A binder for this site on the Halobacterial output domain-containing protein from Natrialbaceae has to satisfy two kinds of chemistry at once. A helix exposes nonpolar side chains, while the loops around it carry both positive and negative charges. Covering the nonpolar surface is generally favorable, but any charged group that loses its water in the process needs a new partner.

The target sequence is: MSAVTQSPRYTEISVSDHAYERWAERSSRPKLNPRVAWLEAIPVDYPSAKPPAEYARYHEVTEMILLADPNGRLVTCIPLEHRSQNEQQYVRSQVTDE

The binder is a nanobody, and its starting sequence is: EVQLVESGGGLVQAGGSLRLSCAASGFTVSDYRTGWYRQAPGKQRVVVASIDTDGDPAWANSVKGRFTISRDNAKNTVYLQMNSLKPEDTAVYYCARVREYPNSVTISWGQGTQVTVSS

Predicted starting complex, target first:
């Protein structure tokens, strides 16, 4: 069971300069604090994540994949629409149930 | 003391409408991002819609075009108008206040109101 304990959930996710720049450049809601986006986002399995990113979340409002390292640092964010159709379907299937 | 009290949930048939209200006390709703989240049994709590301090709304794609978030600053209340309801919208709906600090964010939650959409 991949429970809540596998990703930073609640307290103080930090935001790297790189992640902040990506958020500001690419988010449909650039005024939204990316820490808020992380707290709202749904944990997903995202096999394309590369070290140091270890946790992925999908933020449905902005359709962004948020990637964090084990120390609770948001390392980057990626618009889901920039990914392949297979990746898009895989992520969306994890957050959309019938 | 910060309090968020949801009301307006209930049982409704698919295609119907409900309006949720979130009466806030202990803070001014226009000073914070506020919003609605929902949680179906056995599932994760997910964002439905939010409204920022400037009054700009945002919403999840699954409810776009069907749900509208608004606020009445005089009543210190946030609303969620839910139209064209589907059984998939069945969940507990939580009102939330988002408070941003320089290095962290906290969310204050209401108790939740049940919305059940029958087919």
């Amino acid at each position: 069971m991949s429970a809540v304990t596998q990703s930073p959930r609640y307290t103080e996710i930090s935001v790297s300069d790189h992640a902040y720049e990506r958020w500001a450049e690419r988010s449909s809601r650039p005024k939204l604090n990316p820490r808020v986006a992380w707290l709202e986002a749904i944990p997903v399995d995202y096999p394309s994540a590369k070290p140091p990113a270890e946790y992925a979340r999908y933020h449905e409002v902005t359709e962004m994949i948020l990637l964090a390292d084990p120390n609770g640092r948001l390392v980057t964010c990626i618009p889901l629409e920039h990914r392949s159709q297979n990746e898009q379907q895989y992520v969306r299937s994890q957050v959309t149930d019938e | 003391e910060v309090q968020l009290v949801e009301s307006g949930g209930g049982l409704v048939q698919a295609g119907g409408s409900l309006r949720l209200s979130c009466a806030a006390s202990g803070f001014t709703v226009s000073d914070y991002r506020t919003g609605w989240y929902r949680q179906a049994p056995g599932k994760q709590r997910v964002v439905v819609a939010s409204i920022d301090t400037d009054g700009d709304p945002a919403w999840a794609n699954s409810v776009k075009g069907r749900f509208t978030i608004s606020r009445d600053n005089a009543k210190n209340t946030v609303y969620l108008q839910m139209n064209s309801l589907k059984p998939e919208d069945t969940a507990v709906y939580y009102c939330a206040r988002v408070r941003e600090y320089p290095n962290s964010v906290t969310i204050s939650w209401g108790q939740g109101t049940q919305v059940t959409v029958s087919s």

Residues are numbered sequentially along each chain, without an antibody numbering scheme. All structures and outcomes here come from computational prediction, and none has been confirmed by experiment.

In the starting model, the nanobody's CDR3 loop lies against the target's helix at Arg35, Val36 and Leu39, its CDR2 loop reaches target Lys31, and its framework meets target residues including Glu40, Ile42 and Glu63. Each trial alters the current lead, the best design so far, and is compared with it.

## Trial 1: S104E

Binder Ser104, in CDR3, only grazes target Glu12 and Arg35. The substitution S104E gives it a longer, negatively charged side chain, and the variant scores below the starting design. No reliable binding pose emerges, so the reason is uncertain, but repulsion from target Glu12 may outweigh any attraction to the arginine.

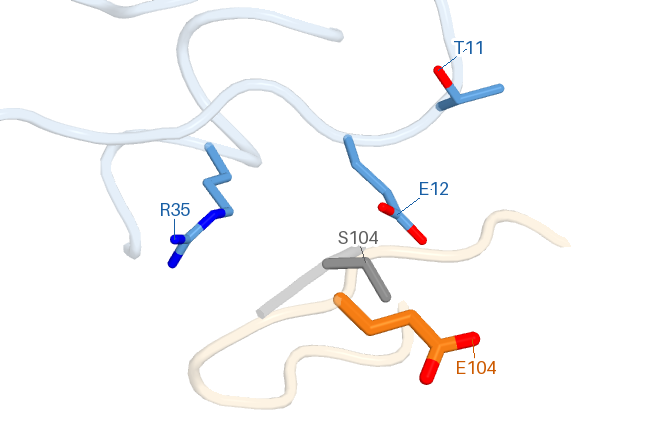
S104E is overlaid on the earlier pose near target Thr11, Glu12 and Arg35, with the old side chain in gray, the new one in orange and target residues in blue. Only one of the repeated predictions is pictured each time, with dashes for its possible hydrogen bonds; only those that persist from model to model count as bonds in the text.

## Trial 2: V105Q

Binder Val105, also in CDR3, rests against target Arg35, Val36 and Leu39. V105Q exchanges its compact hydrocarbon for a flexible amide. The variant comes out far behind in the prediction and cannot be placed on the target with confidence. A polar group is probably a poor match for this largely nonpolar patch of helix.

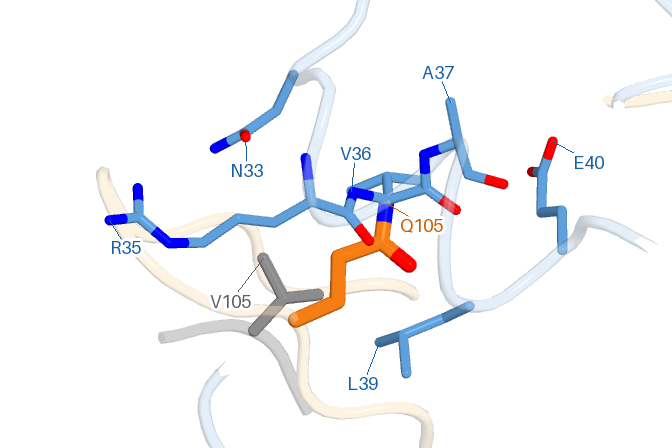
V105Q is superimposed on the earlier pose, with target residues including Arg35, Val36 and Leu39.

## Trial 3: R33G and S104G

Binder Arg33, in CDR1, lies against target Leu32, while binder Ser104 brushes target Glu12 and Arg35. R33G and S104G remove both side chains. The pair scores below the current lead, and its pose is uncertain. Lost packing or the added flexibility of glycine could be responsible, and the two substitutions cannot be judged separately.

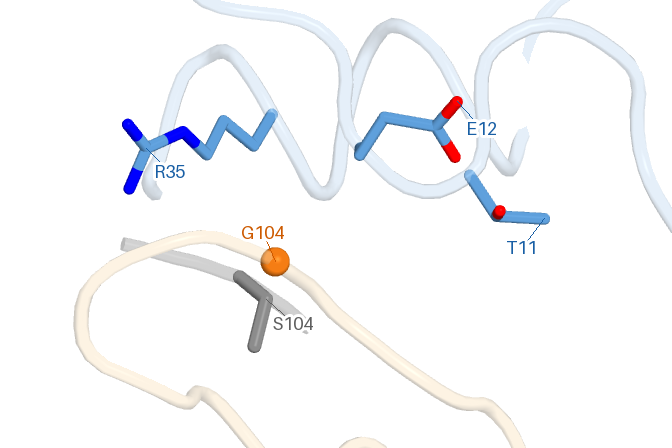
S104G is shown with target Thr11, Glu12 and Arg35.

## Trial 4: D54Y

In CDR2, binder Asp54 forms a salt bridge with target Lys31. With D54Y, which puts a neutral aromatic ring in its place, the design comes out behind in the prediction. The new contacts are unresolved, but tyrosine cannot balance the lysine's charge, so loss of the ion pair is a likely cause.

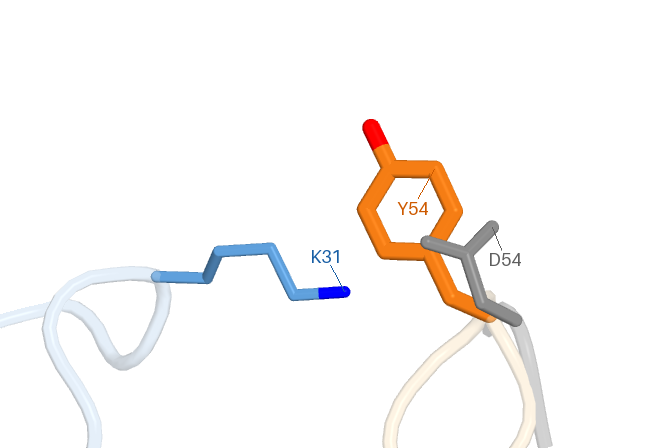
D54Y is laid onto the earlier pose beside target Lys31.

## Trial 5: D52F

Binder Asp52, another CDR2 residue, has no consistent target contact in the starting model. D52F makes it large and hydrophobic, and the variant scores far below the current lead. It has no dependable pose, and the starting contacts do not explain the size of the drop. The aspartate does lie near target Lys31, where its charge may help and a ring may not fit.

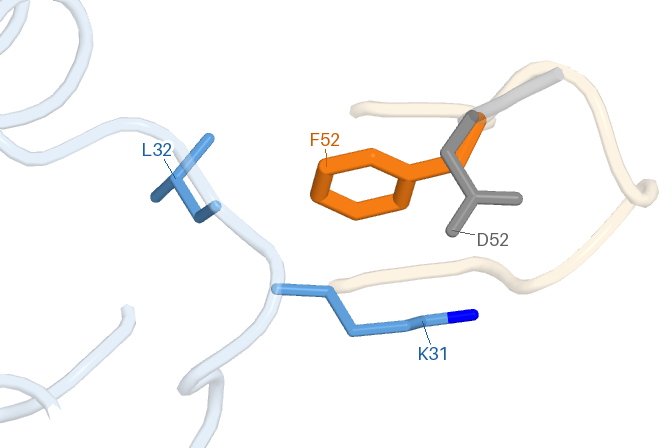
D52F is overlaid on the earlier pose near target Lys31 and Leu32.

## Trial 6: R33V and S104D

R33V shortens the CDR1 side chain that leans on target Leu32, and S104D places an acid where the CDR3 serine skims target Glu12 and Arg35. Together they fall far behind in the prediction, leaving the pose undefined. Valine may lack arginine's reach, and aspartate may be repelled by target Glu12. Both ideas fit the earlier trials, though neither is isolated here.

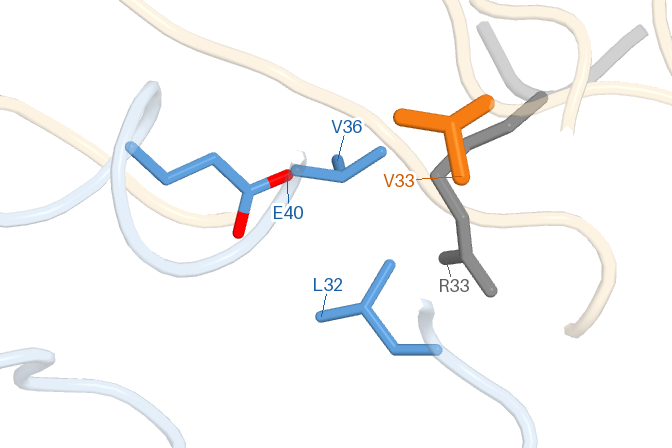
R33V appears with target Leu32, Val36 and Glu40.

## Trial 7: A58W and V105Y

Binder Ala58, in CDR2, makes only glancing contact with target Arg29 and Val61, whereas binder Val105 sits on target Arg35, Val36 and Leu39. A58W and V105Y introduce large aromatic rings at both positions. The variant scores far below the current lead and has no convincing pose. Crowding at either site is plausible, but the loss cannot be assigned to one substitution.

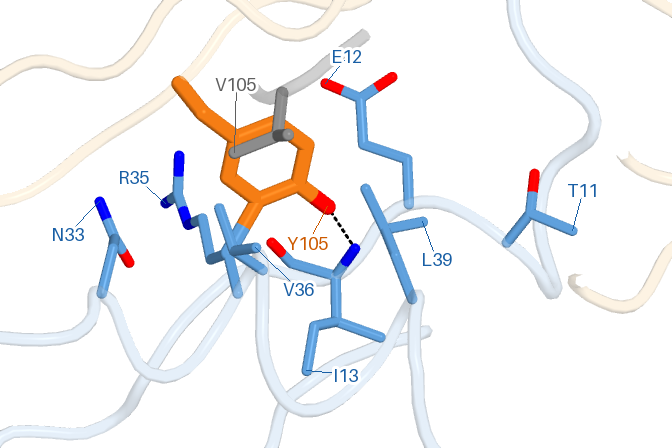
V105Y is shown among target residues including Glu12, Arg35, Val36 and Leu39.

## Trial 8: E100L

Binder Glu100, in CDR3, hydrogen-bonds to target Asn33 and lies against both that residue and target Val36. E100L offers a nonpolar side chain of similar bulk. It comes out behind in the prediction. Its placement is uncertain, but a leucine side chain cannot accept a hydrogen bond, which probably accounts for the loss.

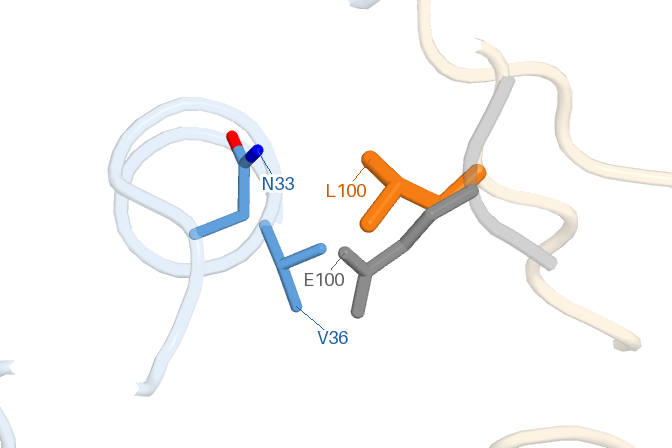
E100L is shown with target Asn33 and Val36.

## Trial 9: E100S

E100S keeps the same binder position polar but shortens the side chain that reaches target Asn33 and Val36. This variant scores below the current lead, which is still the starting design. No trustworthy pose is available. Serine can form hydrogen bonds, but it may be too short to make the one that glutamate does.

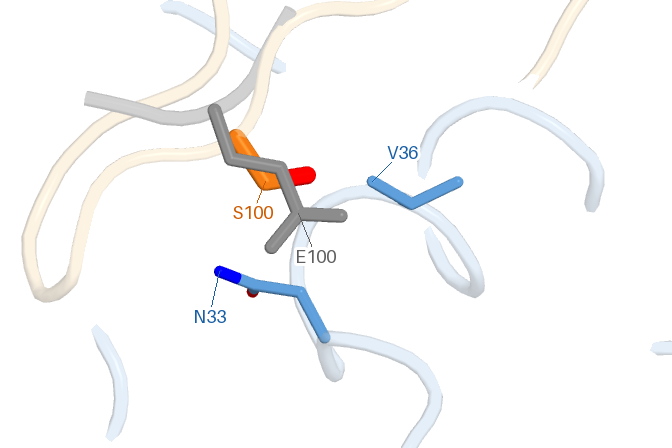
E100S appears beside target Asn33 and Val36.

## Trial 10: I107L

Binder Ile107, in CDR3, rests on target Leu39. I107L keeps the size and hydrophobicity while moving the side chain's branch point. The variant comes out ahead in the prediction and becomes the current lead.

The new leucine makes only light contact with target Leu39, but the backbone of binder Asn103 gains a hydrogen bond to target Arg35. The benefit may therefore be indirect, arising from the way the loop settles against the helix.

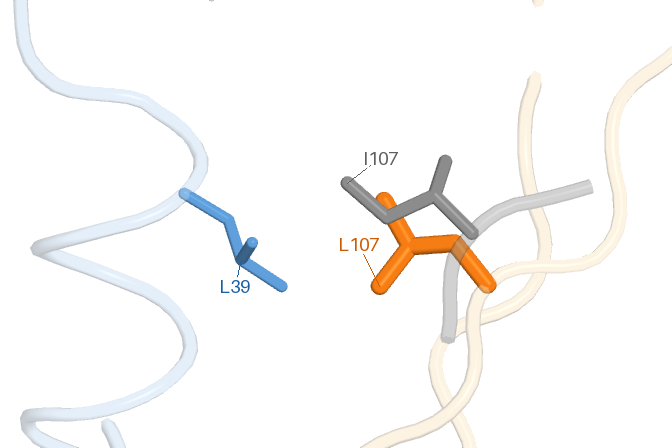
I107L is shown next to target Leu39.

## Trial 11: E100D

In the current lead, binder Glu100 touches target Asn33 and hydrogen-bonds to it. E100D preserves the charge and removes one methylene group. The result scores far below the current lead, with no reliable pose. Negative charge alone appears insufficient, and the carboxylate probably needs glutamate's length to reach its partner.

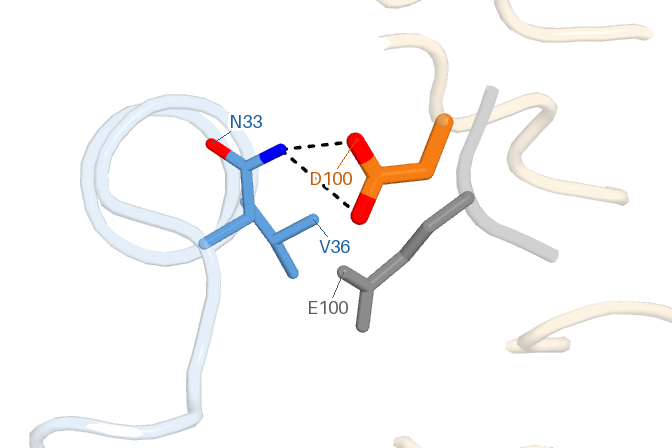
E100D is drawn with target Asn33 and Val36.

## Trial 12: E100S with Leu107

E100S again replaces the glutamate that bonds to target Asn33, now in a binder carrying Leu107. It comes out far behind in the prediction, and its contacts cannot be established. Taken together, the leucine, aspartate and serine variants suggest that this position needs both reach and a hydrogen-bond acceptor.

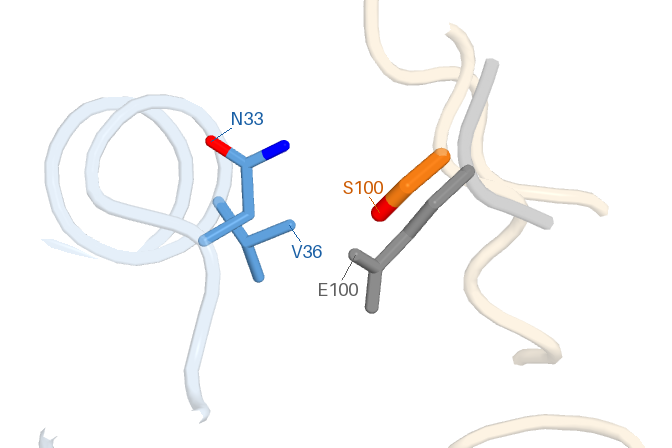
E100S is seen with target Asn33 and Val36.

## Trial 13: R99T

Binder Arg99 belongs to CDR3 but has no persistent contact with the target. R99T replaces it with a small, neutral, branched residue. The variant scores above the current lead, so R99T is carried forward alongside I107L.

Threonine makes no lasting target contact either, although the backbone of binder Arg45, in the framework, gains a hydrogen bond to target Arg9. Local contacts do not explain the gain. Threonine may favor a suitable loop shape, or removing a positive charge may ease the approach to the target's basic residues.

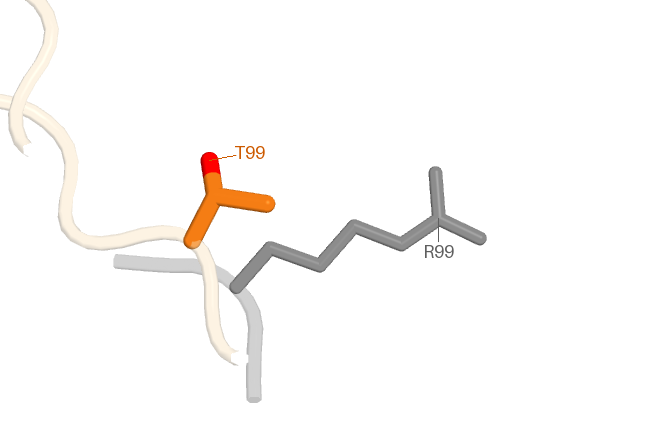
R99T is shown with no target residue near enough to be drawn.

## Trial 14: P57D

Binder Pro57, in CDR2, just brushes target Arg29. P57D trades its rigid ring for an acidic side chain, and the design falls far behind in the prediction.

The aspartate still only grazes target Arg29. Meanwhile, a salt bridge that binder Asp52 makes with target Lys31 in the current lead is lost. Proline restricts the backbone, so it may hold CDR2 in the shape that presents this acid to the lysine.

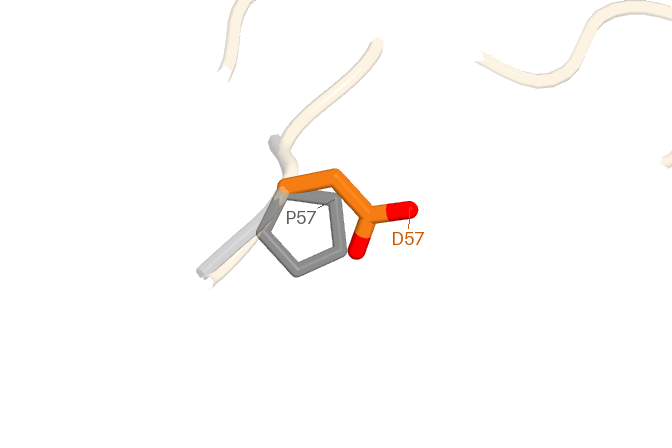
P57D is shown without target residues, as none lies close enough.

## Trial 15: A58D

In the current lead, binder Ala58 sits against target Arg29. A58D adds a carboxylate at this CDR2 position, and the variant scores below the current lead.

The aspartate forms a salt bridge with target Arg29 and touches target Val61, but the backbone hydrogen bond from binder Arg45 to target Arg9 disappears. The new ion pair may not repay that loss and the cost of stripping water from the acid.

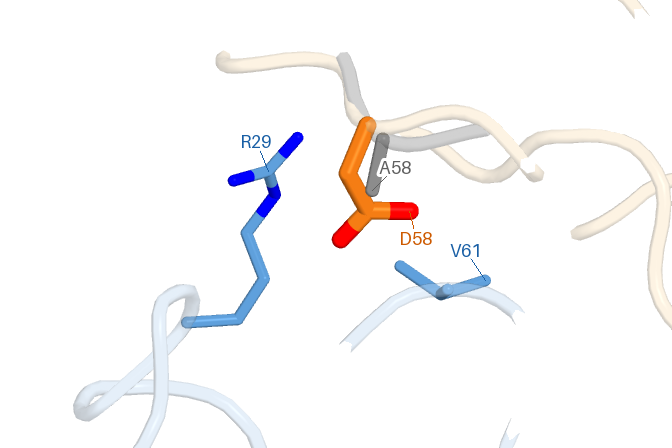
A58D is drawn with target Arg29 and Val61.

## Trial 16: D54N and D56N

Binder Asp54 and Asp56, in CDR2, both form salt bridges with target Lys31 in the current lead. D54N and D56N remove their charges while nearly preserving their shapes. The pair comes out far behind in the prediction.

Neither asparagine keeps a stable contact, and the nanobody shifts on the target. Binder Gln44 gains contact with target Pro43, but binder Asp52, Arg45 and Val47 lose their links to target Lys31, Arg9 and Val61, respectively. The cluster of negative charge probably helps orient the whole binder, although the share of each aspartate is unknown.

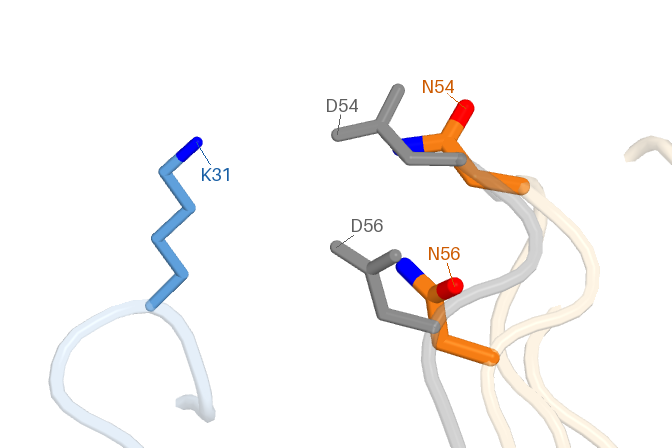
D54N and D56N are shown with target Lys31.

## Trial 17: T53P and L107F

Binder Thr53, in CDR2, has no regular target contact, and binder Leu107, in CDR3, now rests against target Leu39. T53P constrains the backbone, while L107F supplies an aromatic ring. The variant scores above the current lead, and both substitutions are kept.

The proline makes no stable contact, and the phenylalanine lies against target Leu39. Proline may stiffen the acidic loop, or the ring may cover the leucine more fully. The contact partners are unchanged, and neither substitution can be credited alone.

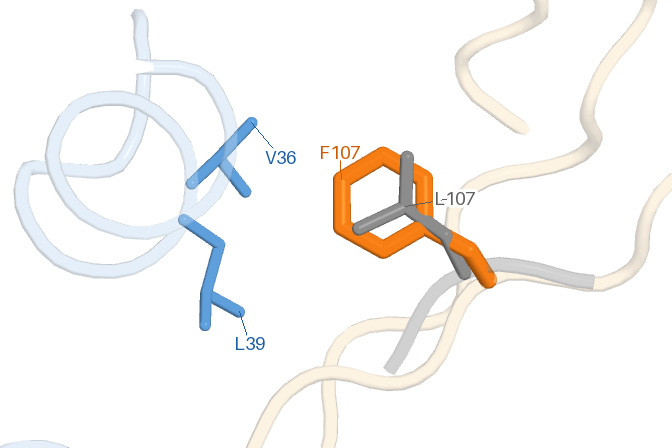
L107F appears with target Val36 and Leu39.

## The resulting design

The best design of the series is that of trial 17. It differs from the start by T53P, R99T and I107F, scores far above it, and has a confidently predicted interface.

Its sequence is: EVQLVESGGGLVQAGGSLRLSCAASGFTVSDYRTGWYRQAPGKQRVVVASIDPDGDPAWANSVKGRFTISRDNAKNTVYLQMNSLKPEDTAVYYCARVTEYPNSVTFSWGQGTQVTVSS

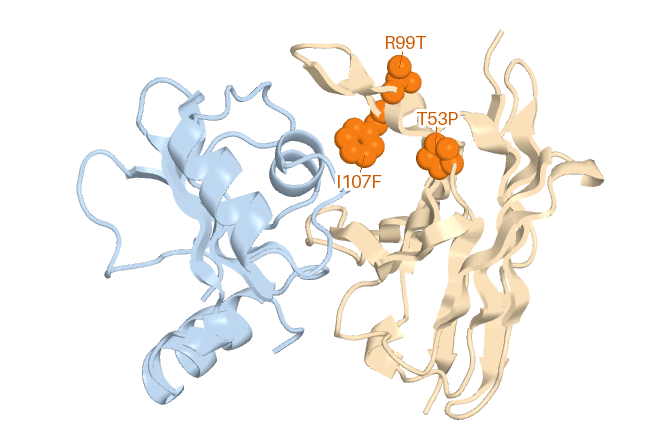
The whole final complex is shown with the target in pale blue, the binder in pale orange and the side chains that differ from the start as orange spheres.

## What the target asks of a binder

At the target's helix, the predictions favor nonpolar CDR3 side chains: Val98 on target Val36, a compact Val105 on target Arg35, Val36 and Leu39, and a hydrophobic residue such as Phe107 on target Leu39. Beside them, binder Glu100 is preferred to every replacement tried, probably because it can reach and hydrogen-bond to target Asn33.

At target Lys31, they favor negative charge, supplied by binder Asp52, Asp54 and Asp56 in a loop that retains Pro57 and a small Ala58. Away from direct contact, threonine is preferred to arginine at binder position 99. Binder Arg33 covers target Leu32, and the framework extends the modelled interface, with Tyr37 bonding to target Glu40, Lys43 to target Asp97, and the backbones of Arg45 and Asn61 to target Arg9 and Glu60. These framework positions are untested by substitution.

The predictions argue against neutralizing the binder's CDR2 aspartates or replacing them with rings, shortening Glu100, and putting a polar amide at position 105. They also disfavor new acids at binder positions 57, 58 and 104, even though each lies near a target arginine.